Nanobody edits against Ubiquitin-fold modifier-conjugating enzyme 1

The target was Ubiquitin-fold modifier-conjugating enzyme 1 from Drosophila pseudoobscura pseudoobscura.

Target sequence: MVDDSTRKTLSNIPLLQIRAGPREKDVWVQRLKEEYHALIMYVKNNKQSGSDWFRLESNKEGTKWFGKCWYMHNLLKYEFDVEFDIPVTYPTTAPEIALPELDGKTAKMYRGGKICLTDHFKPLWARNVPKFGIAHAMALGLAPWLAVEVPDLIEKGIITYKEK

Starting nanobody, numbered sequentially along the chain: ELQLVESGGGLVQAGGSLTVSCAASGFTFDDYFTGWSRQAPGKERELVAYIIIDDFSEYEDTVKGRFTISRDNAKNTLYLQMNSLKPEDTAMYYCARLISVSLREEYWGQGTQVTVSG

The two are predicted to dock like this:
Amino acid sequence: MVDDSTRKTLSNIPLLQIRAGPREKDVWVQRLKEEYHALIMYVKNNKQSGSDWFRLESNKEGTKWFGKCWYMHNLLKYEFDVEFDIPVTYPTTAPEIALPELDGKTAKMYRGGKICLTDHFKPLWARNVPKFGIAHAMALGLAPWLAVEVPDLIEKGIITYKEK
Amino acid sequence: ELQLVESGGGLVQAGGSLTVSCAASGFTFDDYFTGWSRQAPGKERELVAYIIIDDFSEYEDTVKGRFTISRDNAKNTLYLQMNSLKPEDTAMYYCARLISVSLREEYWGQGTQVTVSG
């Protein structure tokens, strides 16, 4: 079941078609083209709506991803490093997004800072293979996680705002 | 030494066509996101066309259908064919190597001037 908030998020991100993981060479390159296109369109739409909240880069092979994400809380912009590897079973298995700076600071996180997503995410991802990609993991995984966890960590005094 | 050298700019009448070229040395276009940006006097620099891995290309809305980006990997050359040119296309055109998803320019050349009259 897809609620209205999820439908609005999905309308801003192109769906993908090619089912390929990193070990499938030329077909993986075709999948990577779709991944970049979806991410570029999502970031473009975010900038136009004033919600430019992440920046990602990858290695040449598209198998290691890294960047930064931002969350606004009480007019302060909190910044976190973000990283993930593309799993060998991708796109069947979603990437495990990590925020290394927060490792060990919340129960909603596995070892290494890998975020623990809601019970709804894995079934949603599974029934949308291969249509969901990295942009969808950002929009439907990381973004909601930040919205729930970052305010809580700030209120508990576990993280504090760092002046730029 | 990494270099990008743009050429082919000039004066053209509105409705006309022009192709600009960019020769690269020190890297291969095939390995990177690459594109064309432009800057008109008093305006911010804007990316108008780019190629991501292989030959998948995208365009800014104002040039879509009129401009075509391409590259020749054997000659390590990037092209921008501009058709149906308008006075608002007047700008210095820059060939650029782009950072992945952010599309920020990490290297660019000296530019080639395109002036559209009429």

All structures and binding outcomes here were computed, and none was measured in an experiment.

1. The variant with S to A at position 100 and R to Y at position 104, both in CDR3, had a predicted affinity similar to that of the starting design. A100 rested against target E57 as the serine had. R104 had sat against target R55, a like charge, whereas Y104 found no steady partner. Any relief from repulsion may have been offset by lost packing. The starting sequence remained the working design.

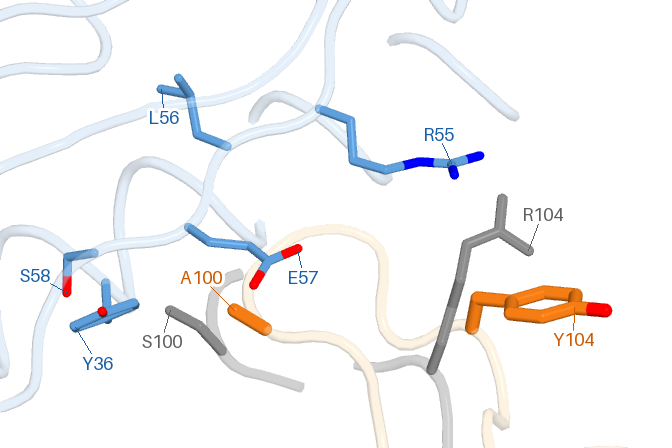
S to A at position 100 and R to Y at position 104, with old side chains in gray, new ones in orange and target residues, including R55 and E57, in blue. The close-ups each come from a single predicted structure, whose polar contacts are dashed; the text follows the consensus of the predictions, so the two can differ.

2. F to Y at position 56 in CDR2, with S to D at position 102 in CDR3, likely favored complex formation by a wide margin. Y56 still lay against target K33 and now hydrogen-bonded to target H37. D102 kept the contact with target R55 and added a backbone hydrogen bond to target K47. An acidic side chain plausibly suited these two basic neighbors. This variant became the working design.

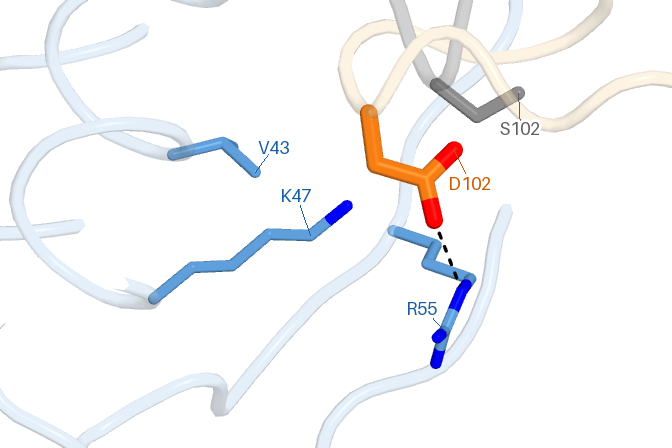
S to D at position 102, with target V43, K47 and R55.

3. With Y to F at position 56 alone, predicted binding suffered. The ring still touched target K33 and H37, but without the hydroxyl it made no hydrogen bond to the histidine. Binder D54 also lost its contacts with target V29 and K33, and binder D55 took over the salt bridge to that lysine. This reversal showed that the tyrosine contributed to the previous gain, and Y56 stayed.

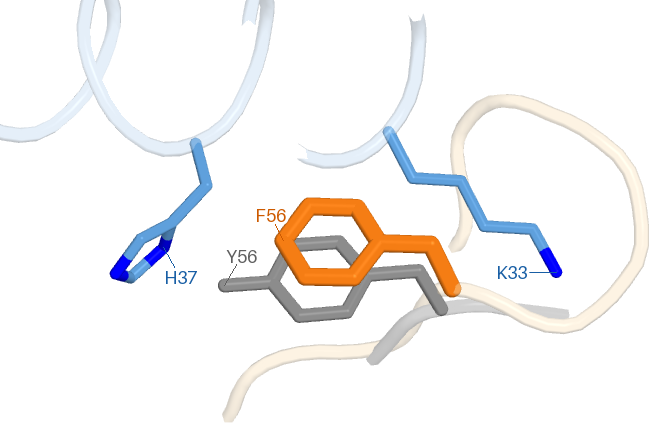
Y to F at position 56, with target K33 and H37.

4. The variant pairing Y to F at position 56 with I to T at position 99 in CDR3 had far lower predicted affinity than the working design. F56 touched only target K33, while T99 still met target E57. Binder E106 came close to that same glutamate, an unfavorable pairing of charges. The drop exceeded that for F56 alone, suggesting an added cost from the smaller, more polar threonine.

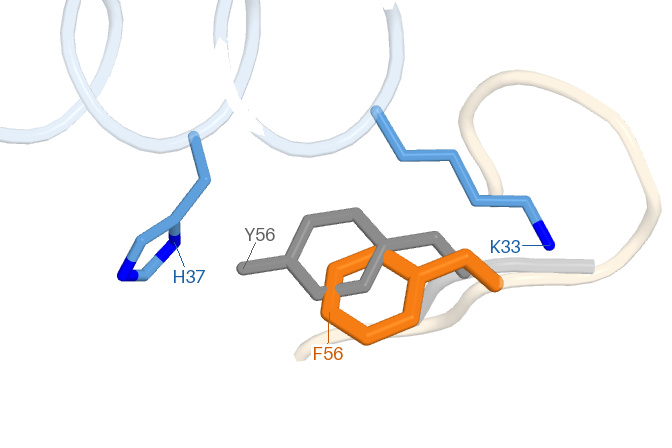
Y to F at position 56, beside target K33 and H37.

5. D to E at position 31 in CDR1, with D to Q at position 102, likely disfavored complex formation strongly. E31 preserved the salt bridge to target K60. Q102 stayed against target R55 but traded the bond to target K47 for one to the backbone of target F54. Losing the negative charge at 102 was a plausible cause, though the edits were not separated.

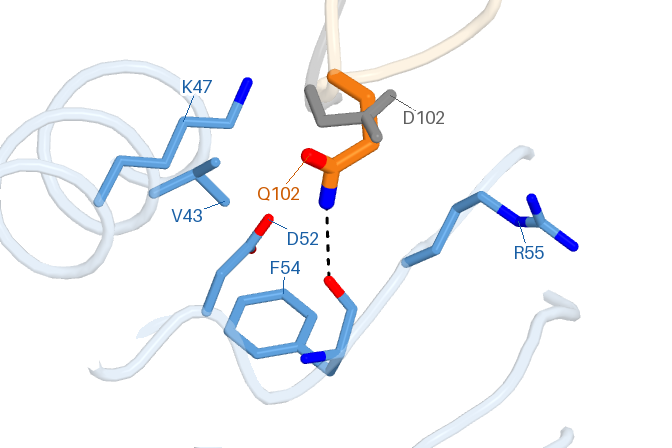
D to Q at position 102, with target K47, F54 and R55.

6. With Y to M at position 50 in CDR2 and D to V at position 102, predicted binding suffered badly. Y50 had leaned on target I40, and D102 had engaged target K47 and R55. The variant could not be placed reliably on the target, so its contacts were unknown. Removing the aromatic ring, the charge or both could have been responsible.

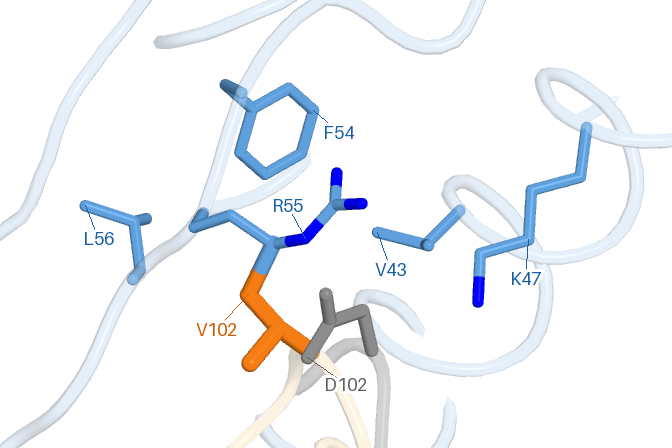
D to V at position 102, with target V43, K47 and R55.

7. The variant with only D to T at position 102 had far lower predicted affinity than the working design. No dependable bound structure emerged to compare with the aspartate's contacts at target K47 and R55. Threonine is polar but neutral and branched near the backbone, so the site appeared to prefer aspartate's charge, its shape or both.

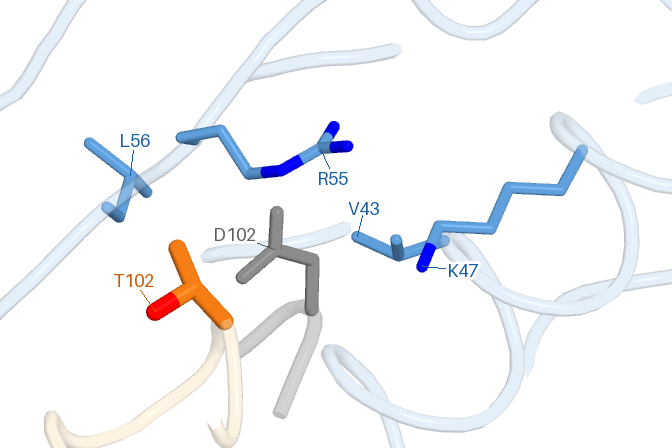
D to T at position 102, with target V43, K47, R55 and L56.

8. F to R at position 33 in CDR1, with D to E at position 54 in CDR2, likely made complex formation much less favorable. R33 kept the phenylalanine's contact with target Y36, adding a hydrogen bond to it and a salt bridge to target E57. D54 had touched target V29 and formed a salt bridge with target K33, but the longer E54 only grazed the lysine. Binder Y50 and I99 also lost contacts. The new polar bonds apparently failed to cover these losses.

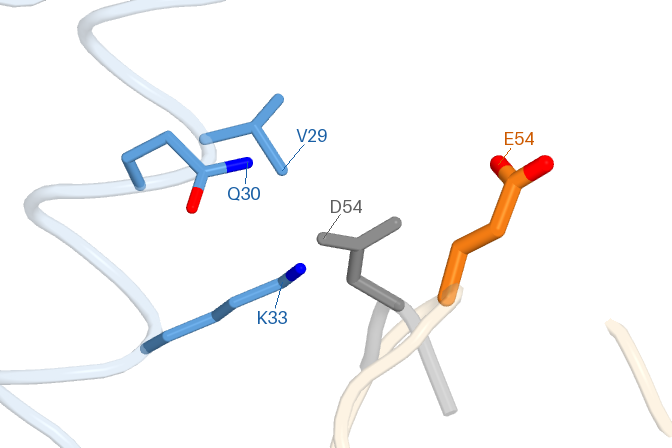
D to E at position 54, with target V29, Q30 and K33.

9. With I to Q at position 53 in CDR2 and V to L at position 101 in CDR3, modelled binding fell sharply. I53 had nestled against target L32, K33 and Y36. V101 had fitted among target Y36, L39 and L56, sharing a main-chain hydrogen bond with the last. The variant had no trustworthy placement, but added polarity at one largely hydrophobic site or added bulk at the other may have spoiled the fit.

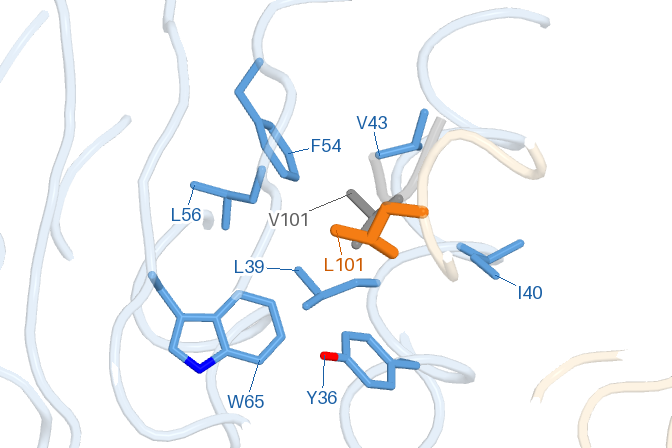
V to L at position 101, with target Y36, L39, L56 and W65.

10. The CDR3 variant with L to G at position 103 and R to Y at position 104 had much lower predicted affinity. L103 had covered target I40 and R104 had lain against target R55, but the new binding geometry was uncertain. Since Y104 had been tolerated in the first variant, albeit in another background, suspicion fell on glycine, which removes a hydrophobic side chain and loosens the backbone.

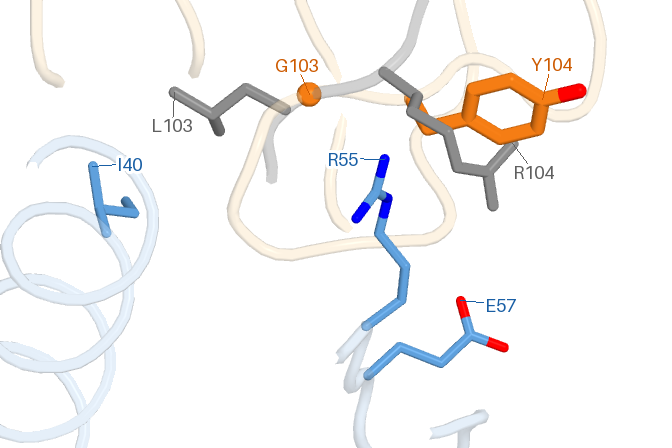
L to G at position 103 and R to Y at position 104, with target I40, R55 and E57.

11. I to V at position 53 likely disfavored complex formation. Isoleucine had reached target L32, K33 and Y36, whereas valine, one carbon smaller, reached only the lysine. Neighboring contacts shifted too, with binder I52 replacing binder Y50 against target I40. The isoleucine's full length seemed to help seat CDR2 on this helix.

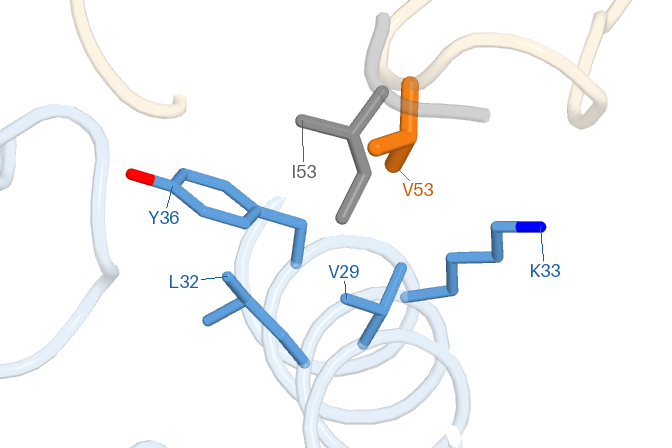
I to V at position 53, with target V29, L32, K33 and Y36.

12. With I to N at position 53 and L to F at position 103, predicted binding suffered greatly. The old side chains had packed along one target helix, I53 around target Y36 and L103 on target I40. No reliable complex was obtained for their replacements. A polar amide at 53 may have been a poor match, as in variant 9, but the larger ring at 103 could also have interfered.

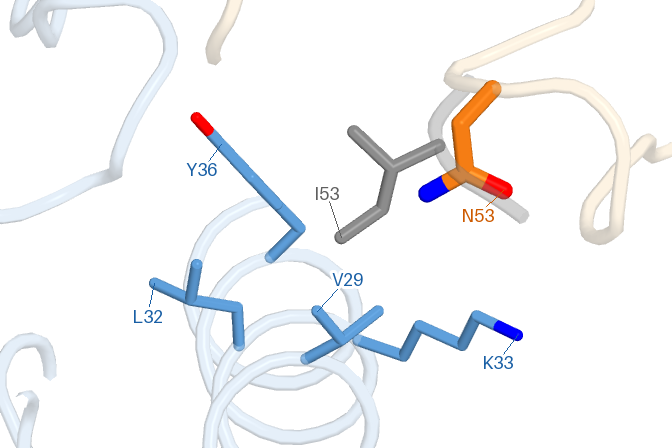
I to N at position 53, with target V29, L32, K33 and Y36.

13. The variant with E to L at position 58 in CDR2 had higher predicted affinity than the working design. Both side chains only brushed target H37, so direct contacts did not explain the gain. Elsewhere, binder framework residue E60 gained a salt bridge to target K44, which may have helped, while binder S100 lost a hydrogen bond to the backbone of target L56. L58 joined the working design.

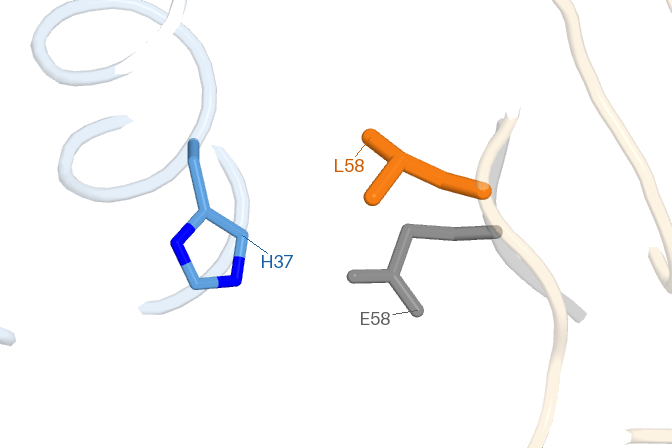
E to L at position 58, with target H37.

14. Y to F at position 56 with S to T at position 57, both in CDR2, likely disfavored complex formation. Either ring touched only target K33, and neither residue at 57 had a steady target contact. Binder Y50 left target I40, although binder D102 gained a salt bridge to target K47. These contacts gave no clear explanation, and the hydrogen bond to target H37 could not account for it, since the working design now lacked it too.

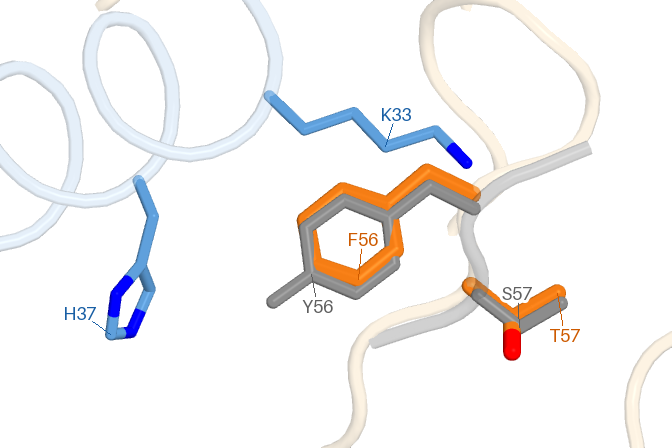
Y to F at position 56 and S to T at position 57, with target K33 and H37.

15. With F to Y at position 33 and V to I at position 101, computed binding was far weaker. Y33 added a hydrogen bond to its packing against target Y36, and I101 kept the valine's contacts while reaching target V43. However, binder Y50, I53 and I99 lost contact with target I40, K33 and E57, respectively. The larger side chains may have gained locally while unsettling the wider interface.

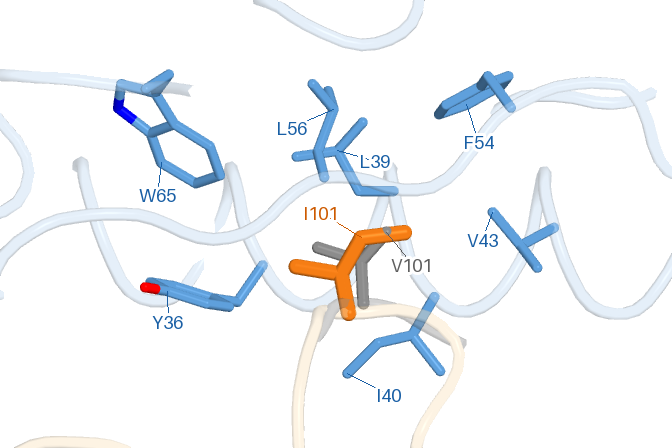
V to I at position 101, with target Y36, L39, V43 and L56.

16. The variant with D to Q at position 54 and V to Y at position 101 had far lower predicted affinity. Q54 still touched target V29 but lost the salt bridge to target K33. Y101 spread beyond the valine's site onto target I40, V43 and F54, while binder Y50 and L103 both came away from target I40. The missing charge, crowding by the ring or both could have caused the drop.

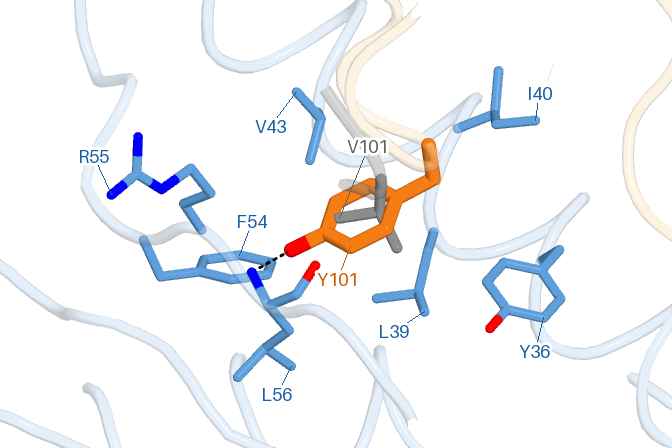
V to Y at position 101, with target Y36, L39, I40, V43, F54 and L56.

17. T to M at position 34 in CDR1, with S to G at position 100, likely favored complex formation. Neither residue at 34 made steady contact with the target, and G100, like the serine, only skimmed target L56 and E57. Binder R104 gained a salt bridge to target E57. An indirect effect on loop shape was plausible, though neither edit could be credited alone. Both entered the working design.

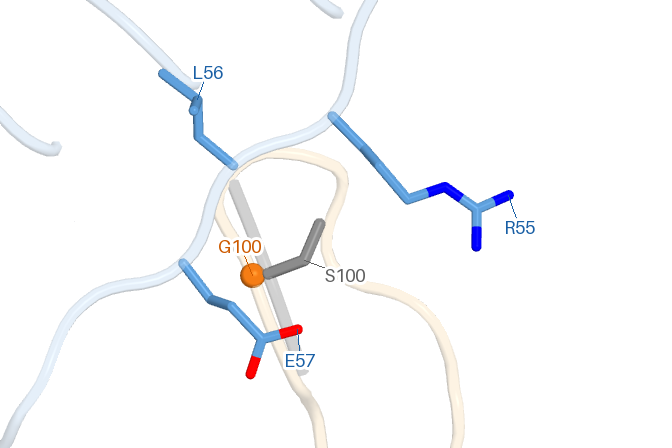
S to G at position 100, with target R55, L56 and E57.

Variant 17 was the best overall, carrying M34, Y56, L58, G100 and D102. Its predicted binding was far better than that of the starting nanobody, and its interface was modelled with confidence.

Final sequence: ELQLVESGGGLVQAGGSLTVSCAASGFTFDDYFMGWSRQAPGKERELVAYIIIDDYSLYEDTVKGRFTISRDNAKNTLYLQMNSLKPEDTAMYYCARLIGVDLREEYWGQGTQVTVSG

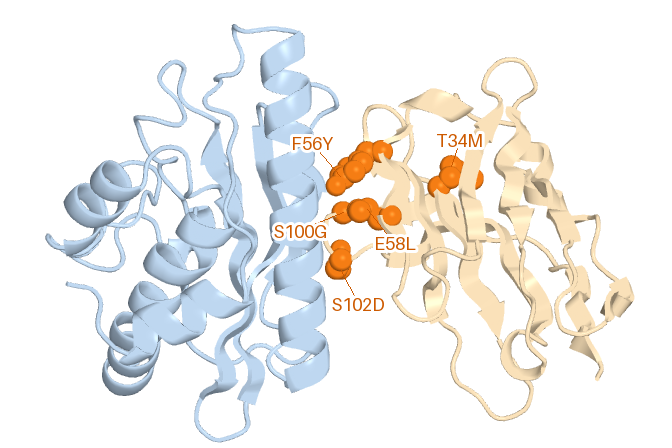
The whole final complex, with the target in pale blue, the binder in pale orange and side chains that differ from the start as orange spheres.

The predictions favored a closely fitted hydrophobic surface along the target helix from V29 to K47. Binder F33 and Y50 supplied aromatic rings against target Y36 and I40, supported by aliphatic side chains at binder positions 52, 53 and 103, with isoleucine preferred to valine at 53. A compact valine at binder position 101 sat between that helix and the strand bearing target L56.

Around this core, the favored design placed acids near basic target residues: binder D31 by target K60, binder D54 by target K33, binder E60 by target K44, and binder D102 by target K47 and R55. Of these, only D102 was tested alone. The predictions also preferred binder tyrosine over phenylalanine at 56, leucine over glutamate at 58, and M34 with G100 as a pair.

The predictions argued against enlarging binder V101, putting polar residues at 53, or replacing F33, Y50, D54, I99, D102 or L103, although most of that evidence came from paired edits. Extra contacts at one position were a poor guide when established contacts elsewhere were lost.